# Building a Binder for a CVNH Domain, One Swap at a Time

The target is a CVNH domain-containing protein from Alphaproteobacteria (the sequence may be one domain of it).

Target sequence: MRIALLLALGCATPAAADVWTFETPSENIQCVVGMGHDSSDLECTIIERHGPPAAARPAGCTSDWGHTFLMYDRGPVRMSCAPVNAGRGGFDRADYGVTGEFGGFTCHSSREGLECRNLDGHGFFLSRARQTVF

Starting binder sequence: QSAERRRLDAAARSFLRRLRRESGVEIDDVNAFRIASIRPLGADATALTVVLPDGRTYLVLVRRLQ

Predicted complex (target, then binder):
Amino acid sequence: MRIALLLALGCATPAAADVWTFETPSENIQCVVGMGHDSSDLECTIIERHGPPAAARPAGCTSDWGHTFLMYDRGPVRMSCAPVNAGRGGFDRADYGVTGEFGGFTCHSSREGLECRNLDGHGFFLSRARQTVF
Amino acid sequence: QSAERRRLDAAARSFLRRLRRESGVEIDDVNAFRIASIRPLGADATALTVVLPDGRTYLVLVRRLQ
């Protein structure tokens, strides 16, 4: 009785997921949309902003605050305490007036700002003058 | 670092964040990675080899909006 030992070639099992990147025409707001097997996420960073942050800075945050907004395709928006990379450009341009739908997110780019919503109706509006979470 | 490289770093981070959430893969810091190779796939996609500090390696496809 021969036991056939199949040596599995050590293949890296690729775990590929589709990732898209876009920015507003001013290049001030840059976003990444990732679509995974079970969920999607959207992260947007506004580089230059004014006014109070959309939520109070947490006590433990020693990095940049008020610039980075994360949500999944369902559930609430979370803000991140993260350094802002001030480099602009290189992302795909979302022209003013365009509405895009990606991974359960709907984003509208306008001269007034960028608004993104998820499947639960949670989202954010980002402009230089005002950032809100809903 | 170049605008394209910043874009690819952001995409790798997004992938690792989802991998941790969906697969339960233990990743302490989704920012702690290196891109070992960058390979254009025509005009609309780029393949990244993303390597974690412990050597785990993933292929990430980054697409352009059309």
């Amino acid at each position: 009785m021969r036991i056939a030992l199949l040596l599995a070639l050590g293949c890296a099992t690729p775990a590929a997921a589709d990732v898209w990147t876009f920015e507003t025409p001013s290049e001030n707001i840059q976003c990444v949309v990732g679509m995974g097997h079970d969920s999607s996420d959207l992260e947007c960073t506004i580089i230059e902003r004014h006014g109070p942050p959309a939520a109070a800075r947490p006590a433990g945050c020693t990095s940049d605050w008020g610039h980075t907004f994360l949500m999944y395709d369902r559930g609430p928006v979370r803000m991140s305490c993260a350094p802002v990379n001030a480099g602009r450009g290189g992302f795909d341009r979302a022209d003013y007036g365009v509405t895009g739908e990606f991974g359960g997110f709907t984003c509208h780019s306008s001269r007034e700002g960028l608004e993104c919503r998820n499947l639960d109706g949670h989202g954010f509006f980002l402009s230089r003058a005002r950032q809100t979470v809903f | 670092q170049s605008a394209e490289r910043r874009r690819l770093d952001a995409a790798a981070r997004s992938f690792l964040r989802r991998l941790r959430r969906e697969s339960g893969v233990e990743i302490d810091d989704v920012n702690a990675f290196r891109i070992a190779s960058i390979r254009p796939l025509g005009a609309d996609a780029t393949a990244l080899t993303v390597v974690l500090p412990d050597g785990r390696t993933y292929l990430v496809l980054v697409r352009r909006l059309q």

Every structure and every binding outcome below is computed by a model; none has been measured in the laboratory.

## 1. Positions 37 and 65

The first step makes two swaps in the binder, p.Ser37Asp/p.Leu65Ala. Ser37, in strand 1, has no lasting contact with the target. Leu65, in the loop near the binder's C-terminus, lies against the target's Trp20, Phe22 and Asp92, and its backbone hydrogen bonds to Asp92.

Predicted affinity is about the same, so the working design stays as it was. Asp37 still meets nothing on the target, while Ala65 reaches only Trp20. The contacts don't explain why losing so much at position 65 costs so little.

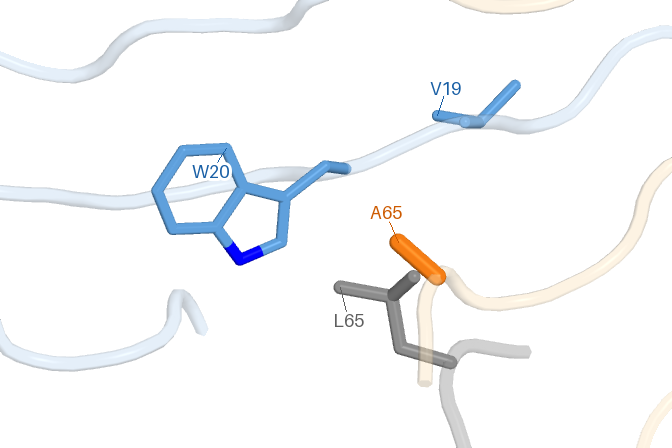
Close-up of p.Leu65Ala, with the old binder laid onto the new pose: old side chain gray, new one orange, the target's Val19 and Trp20 blue. In every panel, a dashed line is a polar contact in that particular model; the description keeps to bonds found in a majority of the models.

## 2. Positions 21 and 65

From the same starting binder, this step makes the swaps p.Arg21Ile/p.Leu65Phe. Arg21, on helix 1, rests against the target's Tyr72. Leu65 has the contacts with Trp20, Phe22 and Asp92 described above.

The new version is expected to be a much stronger binder, and both swaps are carried forward. Ile21 still rests on Tyr72. Phe65 keeps all that Leu65 had and adds the target's Thr21 and Phe102. A likely reason is that a large aromatic ring suits a patch built from Trp20, Phe22 and Phe102, though the two swaps came together and the share of each is unknown.

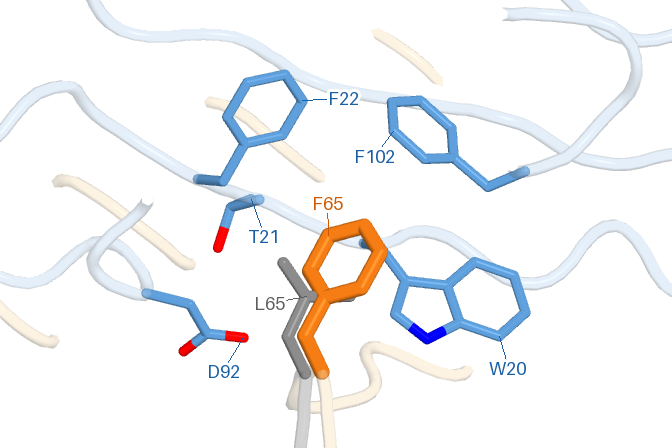
Close-up of p.Leu65Phe with the target's Trp20, Thr21, Phe22, Asp92 and Phe102.

## 3. Positions 53 and 65

The swaps are p.Pro53Arg/p.Phe65Ala. Pro53 sits in a loop away from the target. Phe65 now covers the target's Trp20, Thr21, Phe22, Asp92 and Phe102, with its backbone hydrogen bonded to Asp92.

The modelled interaction gets much weaker, and the working design is kept. Arg53 finds no partner on the target. Ala65 holds on to Asp92, backbone hydrogen bond included, but leaves Trp20, Thr21, Phe22 and Phe102. The loss of the ring from the aromatic patch probably matters here, although Arg53 is not ruled out.

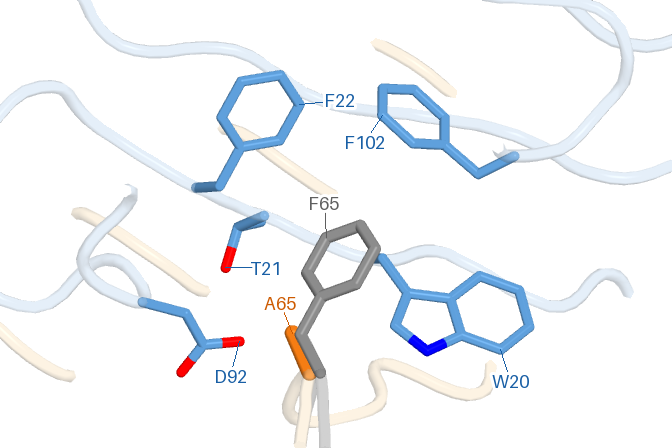
Close-up of p.Phe65Ala with the target's Trp20, Thr21, Phe22, Asp92 and Phe102.

## 4. Positions 3 and 18

Both swaps, p.Ala3Glu/p.Arg18Ile, fall on helix 1. Ala3 only grazes the target's Arg88, Gly89 and Gly90. Arg18 lies against Gly34 and forms a salt bridge with Asp41.

This is a poorer predicted binder, and the working design does not change. Glu3 now rests on Gly89 and Gly90. Ile18 touches Ala17, Gly34, Ser40 and Asp41 of the target, so it has more neighbors than Arg18 had, but it carries no charge to pair with Asp41. That missing salt bridge may account for the drop, with Glu3 as a possible contributor.

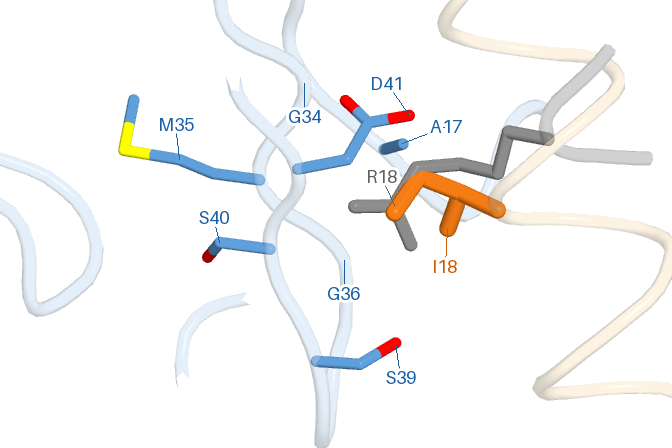
Close-up of p.Arg18Ile with the target's Ala17, Gly34, Met35, Gly36, Ser39, Ser40 and Asp41.

## 5. Position 64

A single swap this time, p.Arg64Lys, in the C-terminal loop beside Phe65. Arg64's side chain hydrogen bonds to the backbone of the target's Gly90, and it both touches and forms a salt bridge with Asp92.

Predicted affinity is much lower, and Arg64 stays. Lys64 still touches Asp92, but the model shows neither the salt bridge nor the hydrogen bond to Gly90. Nearby, the binder's Arg63 loses Trp20 and its Phe65 loses Thr21. Lysine has the same charge, so charge alone seems not to be enough; arginine's larger head group, which can form more hydrogen bonds, probably serves two partners better.

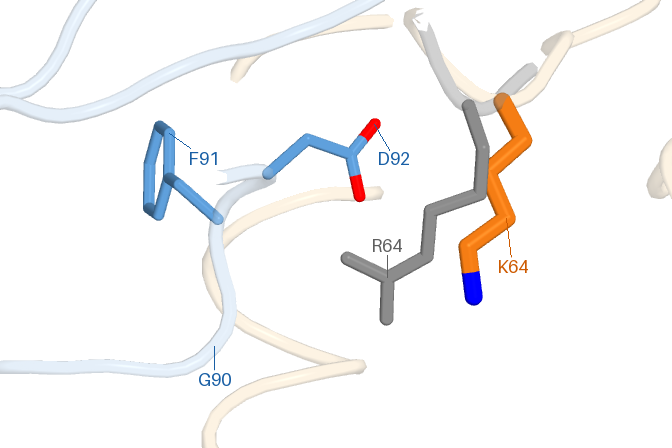
Close-up of p.Arg64Lys with the target's Gly90, Phe91 and Asp92.

## 6. Positions 3 and 6

The swaps p.Ala3His/p.Arg6Thr sit near the start of helix 1. Ala3 grazes the target's Arg88, Gly89 and Gly90. Arg6 lies against Gly87, and its side chain hydrogen bonds to the backbone of Arg88.

The pair is expected to be a much weaker binder, so neither swap is kept. His3 takes up a hydrogen bond to the backbone of Arg88 and touches Gly89, while Thr6 merely brushes Gln30, Asn85, Gly87 and Phe91. Threonine is probably too short to stand in for arginine, and the new histidine contacts do not make up the difference.

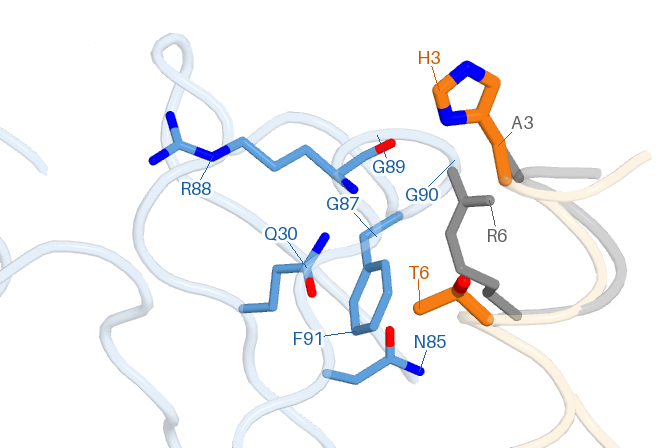
Close-up of p.Arg6Thr and p.Ala3His with the target's Gln30, Asn85, Gly87, Arg88, Gly89, Gly90 and Phe91.

## 7. Positions 61 and 65

Here the swaps are p.Leu61Thr/p.Phe65Ala. Leu61, on strand 3, pairs with the target's Val19 backbone to backbone. Phe65 covers the aromatic patch and Asp92, as before.

The modelled interaction becomes much weaker, and the working design stands. Thr61 keeps the pairing with Val19, as a backbone contact can when only the side chain changes. Ala65 keeps Asp92 alone. The lost ring is again the more likely cause, though Thr61 is not tested by itself.

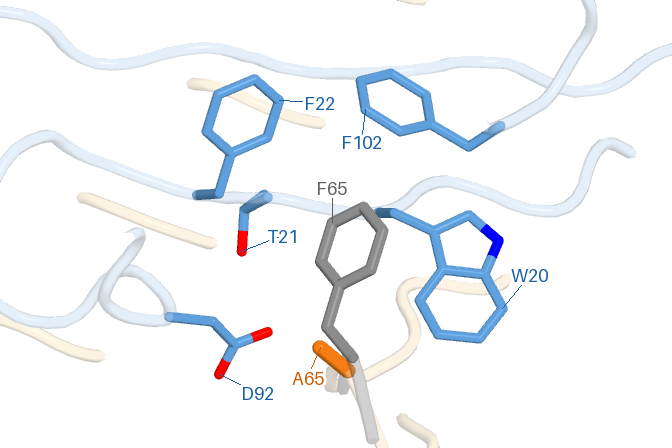
Close-up of p.Phe65Ala, made alongside p.Leu61Thr, with the target's Trp20, Thr21, Phe22, Asp92 and Phe102.

## 8. Positions 3 and 65

This step combines p.Ala3Pro/p.Phe65Ala. Ala3 has its light contact with the target's Arg88, Gly89 and Gly90, and Phe65 its broad one with the aromatic patch.

The result is a far poorer predicted binder, and the working design remains in place. Pro3 rests on Gly89. Ala65 keeps Trp20 and Asp92 but gives up Thr21, Phe22 and Phe102. Alanine's small size plausibly explains much of this, with the part played by Pro3 left open.

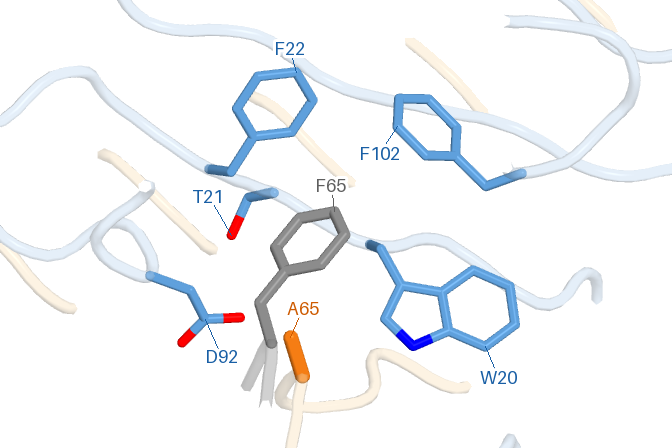
Close-up of p.Phe65Ala, made alongside p.Ala3Pro, with the target's Trp20, Thr21, Phe22, Asp92 and Phe102.

## 9. Positions 23 and 30

The swaps p.Ser23Glu/p.Val30Ile are on helix 1 and in the loop after it. Neither Ser23 nor Val30 has a lasting contact with the target.

The pair is expected to be a stronger binder, and both swaps enter the working design. Yet Glu23 only skims the target's Ala15, and Ile30 touches nothing there. Elsewhere the binder's Arg7 gains Gly90, while its Ile21 loses Tyr72. These contacts do not account for the gain.

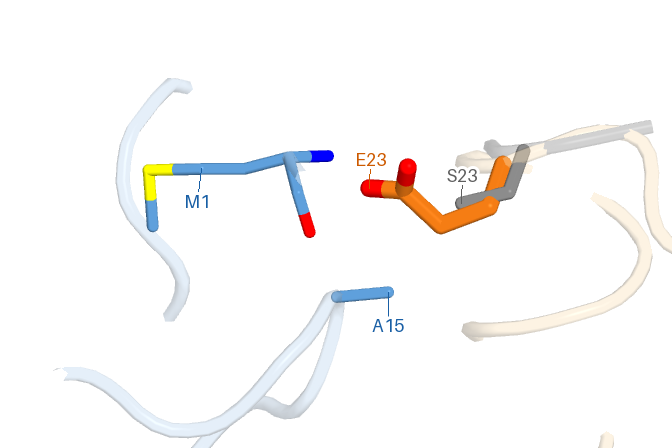
Close-up of p.Ser23Glu with the target's Met1 and Ala15.

## 10. Positions 15 and 63

Next come p.Phe15Leu/p.Arg63Ser. Phe15, on helix 1, grazes the target's Ala16, Ala17 and Val19. Arg63, on strand 3, lies against Asp18 and Trp20, forms a salt bridge with Asp18, and pairs with Val19 through its backbone.

Predicted affinity hardly moves, and the working design is left alone. Ser63 keeps the backbone pairing and Trp20 but has no charge for Asp18, and Leu15 grazes only Ala17. Meanwhile the binder's Arg18 gains a hydrogen bond to Ser39, and its Val60 now rests on Val19. Small gains like these may offset the lost salt bridge.

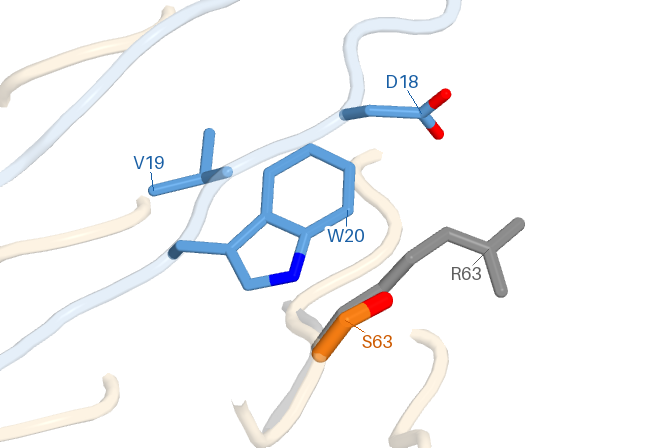
Close-up of p.Arg63Ser with the target's Asp18, Val19 and Trp20.

## 11. Positions 3 and 65 again

The swaps p.Ala3Pro/p.Phe65Ala return, now on a working design that carries Glu23 and Ile30. The old contacts are familiar: Ala3 grazes the target's Arg88, Gly89 and Gly90, and Phe65 fills the aromatic patch.

Once more the modelled interaction gets much weaker, and the swaps are dropped. Pro3 skims Gly89 and Gly90, and Ala65 retains only Asp92. The new background does not rescue the pair, which fits the view that the patch needs a ring.

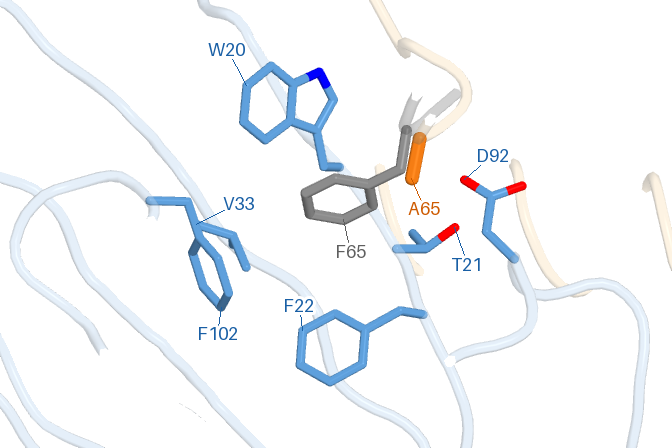
Close-up of p.Phe65Ala in the newer working design, with the target's Trp20, Thr21, Phe22, Val33, Asp92 and Phe102.

## 12. Positions 61 and 65 again

This step tries p.Leu61Arg/p.Phe65Ala. Leu61 contributes its backbone pairing with the target's Val19, and Phe65 its ring on the patch.

A much weaker binder is expected, and the working design holds. Arg61 keeps the pairing and gains a salt bridge with Asp18, while Ala65 is again left with Asp92. The added charge pair apparently cannot pay for the lost aromatic contacts.

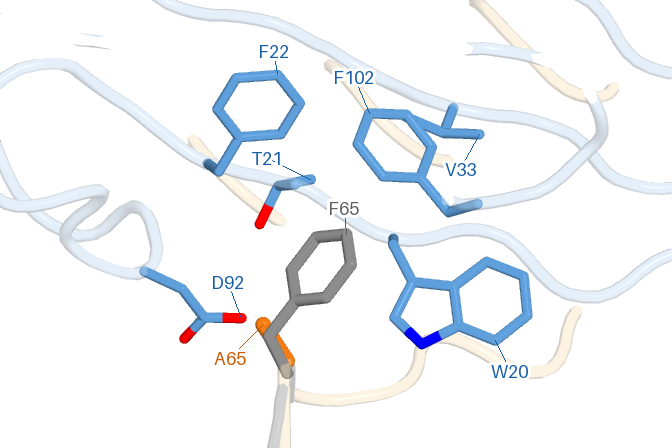
Close-up of p.Phe65Ala, made alongside p.Leu61Arg, with the target's Trp20, Thr21, Phe22, Val33, Asp92 and Phe102.

## 13. Position 26

One swap, p.Glu26Pro, in the loop after helix 1. Glu26 has no lasting contact with the target.

It gives a better predicted binder, and Pro26 joins the working design. Pro26 touches nothing on the target either, and the binder's Arg18 and Glu22 each lose a hydrogen bond, to Gly34 and Ser39. Contacts therefore don't explain the gain; proline's stiffness may help hold the loop in shape.

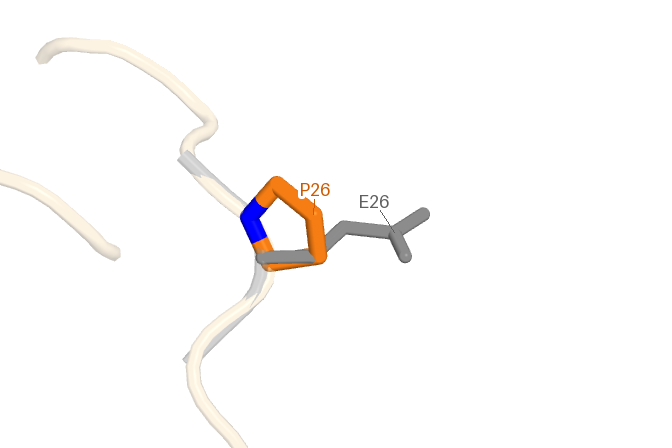
Close-up of p.Glu26Pro, where no target residue is close enough to be drawn.

## 14. Positions 7 and 15

The swaps p.Arg7Asn/p.Phe15Val are both on helix 1. Arg7 hydrogen bonds to the target's Thr21 and lies against Thr21, Gly90 and Phe91. Phe15 rests on Ala15 and Ala16.

Predicted affinity falls sharply, and neither swap is kept. Asn7 still hydrogen bonds to Thr21 and adds a bond to the backbone of Gly90, but loses Phe91. Val15 reaches only Ala15. The whole binder shifts, and Leu61 loses its pairing with Val19. Two smaller side chains probably grip this face less well, though which one matters more is unclear.

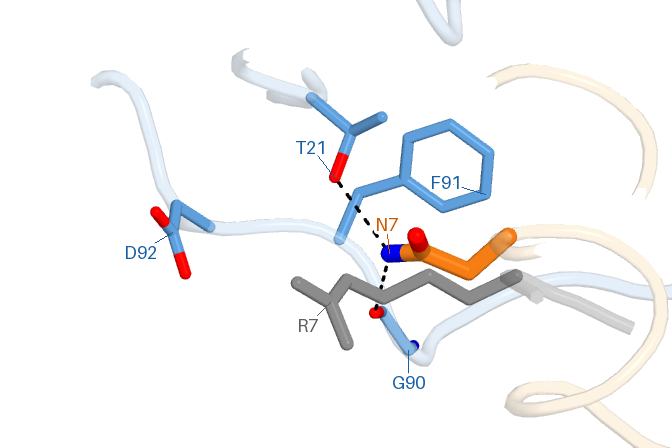
Close-up of p.Arg7Asn with the target's Thr21, Gly90, Phe91 and Asp92.

## 15. Positions 3 and 65 once more

Now p.Ala3Val/p.Phe65Leu. Ala3 grazes the target's Arg88, Gly89 and Gly90; Phe65 touches Trp20, Thr21, Phe22, Asp92 and Phe102.

This is a much poorer predicted binder, and Phe65 stays. Val3 settles on Gly89 and Gly90. Leu65 keeps Trp20, Asp92 and the backbone hydrogen bond, but not Thr21, Phe22 or Phe102. Leucine is greasy but smaller and not aromatic, which may be why it falls short, with Val3 a possible factor.

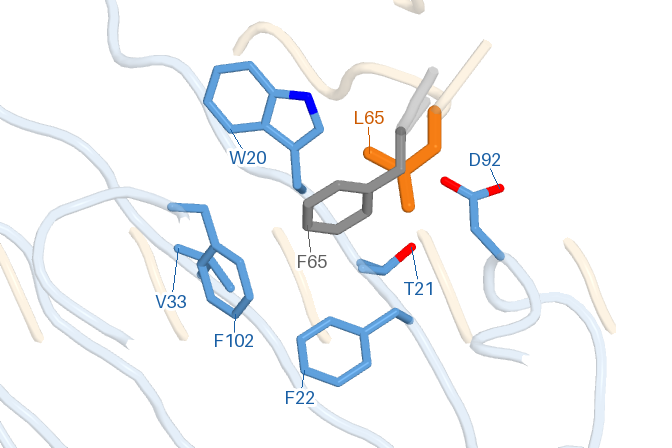
Close-up of p.Phe65Leu with the target's Trp20, Thr21, Phe22, Val33, Asp92 and Phe102.

## 16. Positions 4 and 59

The swaps are p.Glu4Leu/p.Leu59Lys, on helix 1 and strand 3. Glu4 grazes the target's Gly90, and Leu59 grazes Ala15.

The modelled interaction gets far weaker, and the working design is unchanged. Neither Leu4 nor Lys59 keeps a lasting contact. Arg64 loses its hydrogen bond to Gly90 and no longer lies against Asp92, although Arg7 gains a salt bridge there. The disturbance around Arg64 may be what costs the most.

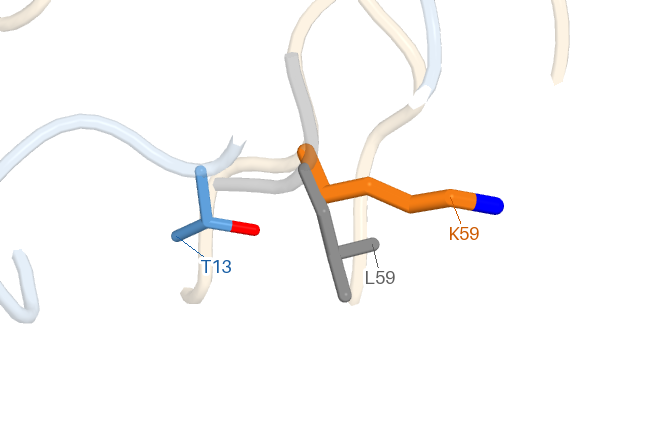
Close-up of p.Leu59Lys with the target's Thr13.

## 17. Positions 11 and 64

This step makes p.Ala11Asn/p.Arg64Gly. Ala11, on helix 1, lies against the target's Val19. Arg64 has its hydrogen bond to Gly90 and its salt bridge with Asp92.

A much weaker binder is expected, and both swaps are set aside. The predicted pose is too uncertain for new contacts to be read. Glycine has no side chain with which to reach Asp92, a plausible part of the loss, but Asn11 could contribute too.

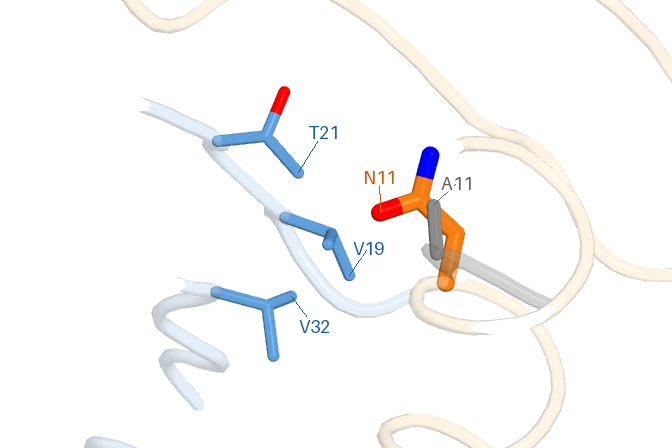
Close-up of p.Ala11Asn with the target's Val19, Thr21 and Val32.

## 18. Positions 15 and 61

The swaps are p.Phe15Trp/p.Leu61Ile. Phe15 rests on the target's Ala15 and Ala16. Leu61 touches Asp18 and pairs with Val19 backbone to backbone.

The pair is a better predicted binder, and both swaps are carried forward. Trp15's side chain hydrogen bonds to the backbone of Ala17 and lies against Val19. Ile61 keeps Leu61's contacts, and Glu23 now touches Pro14. Tryptophan is larger than phenylalanine and, unlike it, can hydrogen bond through its side chain, which may help; Ile61's share is unknown.

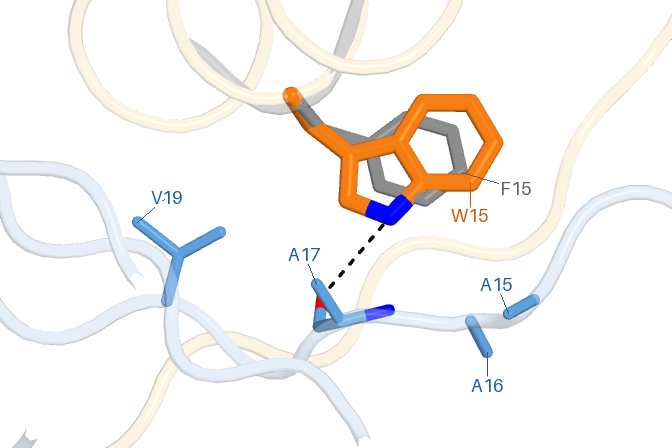
Close-up of p.Phe15Trp with the target's Ala15, Ala16, Ala17 and Val19.

## The final design

The working design after this step is the best of all. It carries p.Phe15Trp/p.Arg21Ile/p.Ser23Glu/p.Glu26Pro/p.Val30Ile/p.Leu61Ile/p.Leu65Phe and is expected to bind much more strongly than the starting binder.

Final binder sequence: QSAERRRLDAAARSWLRRLRIEEGVPIDDINAFRIASIRPLGADATALTVVLPDGRTYLVIVRRFQ

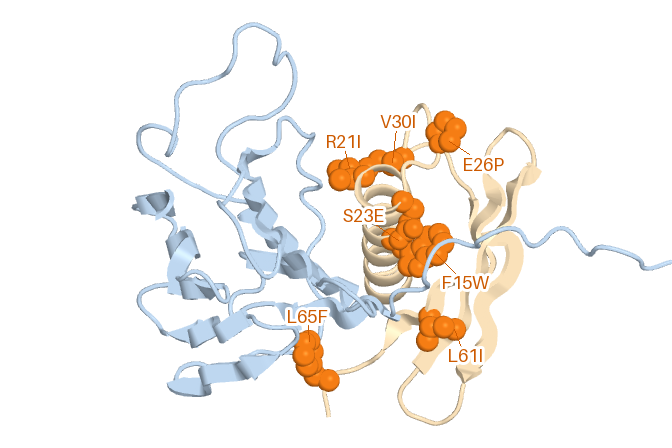
The whole final complex, target pale blue and binder pale orange, with the side chains that differ from the start as orange spheres.

## What this target wants from a binder

The predictions favor a large aromatic side chain at position 65, against the target's Trp20, Phe22 and Phe102. Phenylalanine does best there; every return to alanine or leucine goes with a large predicted loss, though always alongside another swap.

Next to it, position 64 calls for arginine, facing Gly90 and Asp92. This is the clearest lesson on a contact, because lysine was tried alone and fared much worse.

Along helix 1, the predictions favor keeping arginine at positions 6, 7 and 18, which serve Arg88, Thr21 with Phe91, and Asp41. Shorter or uncharged replacements all did worse, but never in isolation. Position 15 seems to welcome bulk: tryptophan came with a gain, leucine with no real change and valine with a loss, each in company. Arg17, which bridges Asp41 and Glu43, was never varied.

On strand 3, position 61 pairs through its backbone, so its side chain looks less decisive. Arg63 may be negotiable, since serine came at little predicted cost.

Away from the contacts, proline at position 26 helps on its own, a reminder that a binder's own shape may count. What to avoid, on this evidence, is shrinking the ring at 65, replacing Arg64, or trusting a new contact at the edge, such as His3 or Arg61, to repay a loss at the center.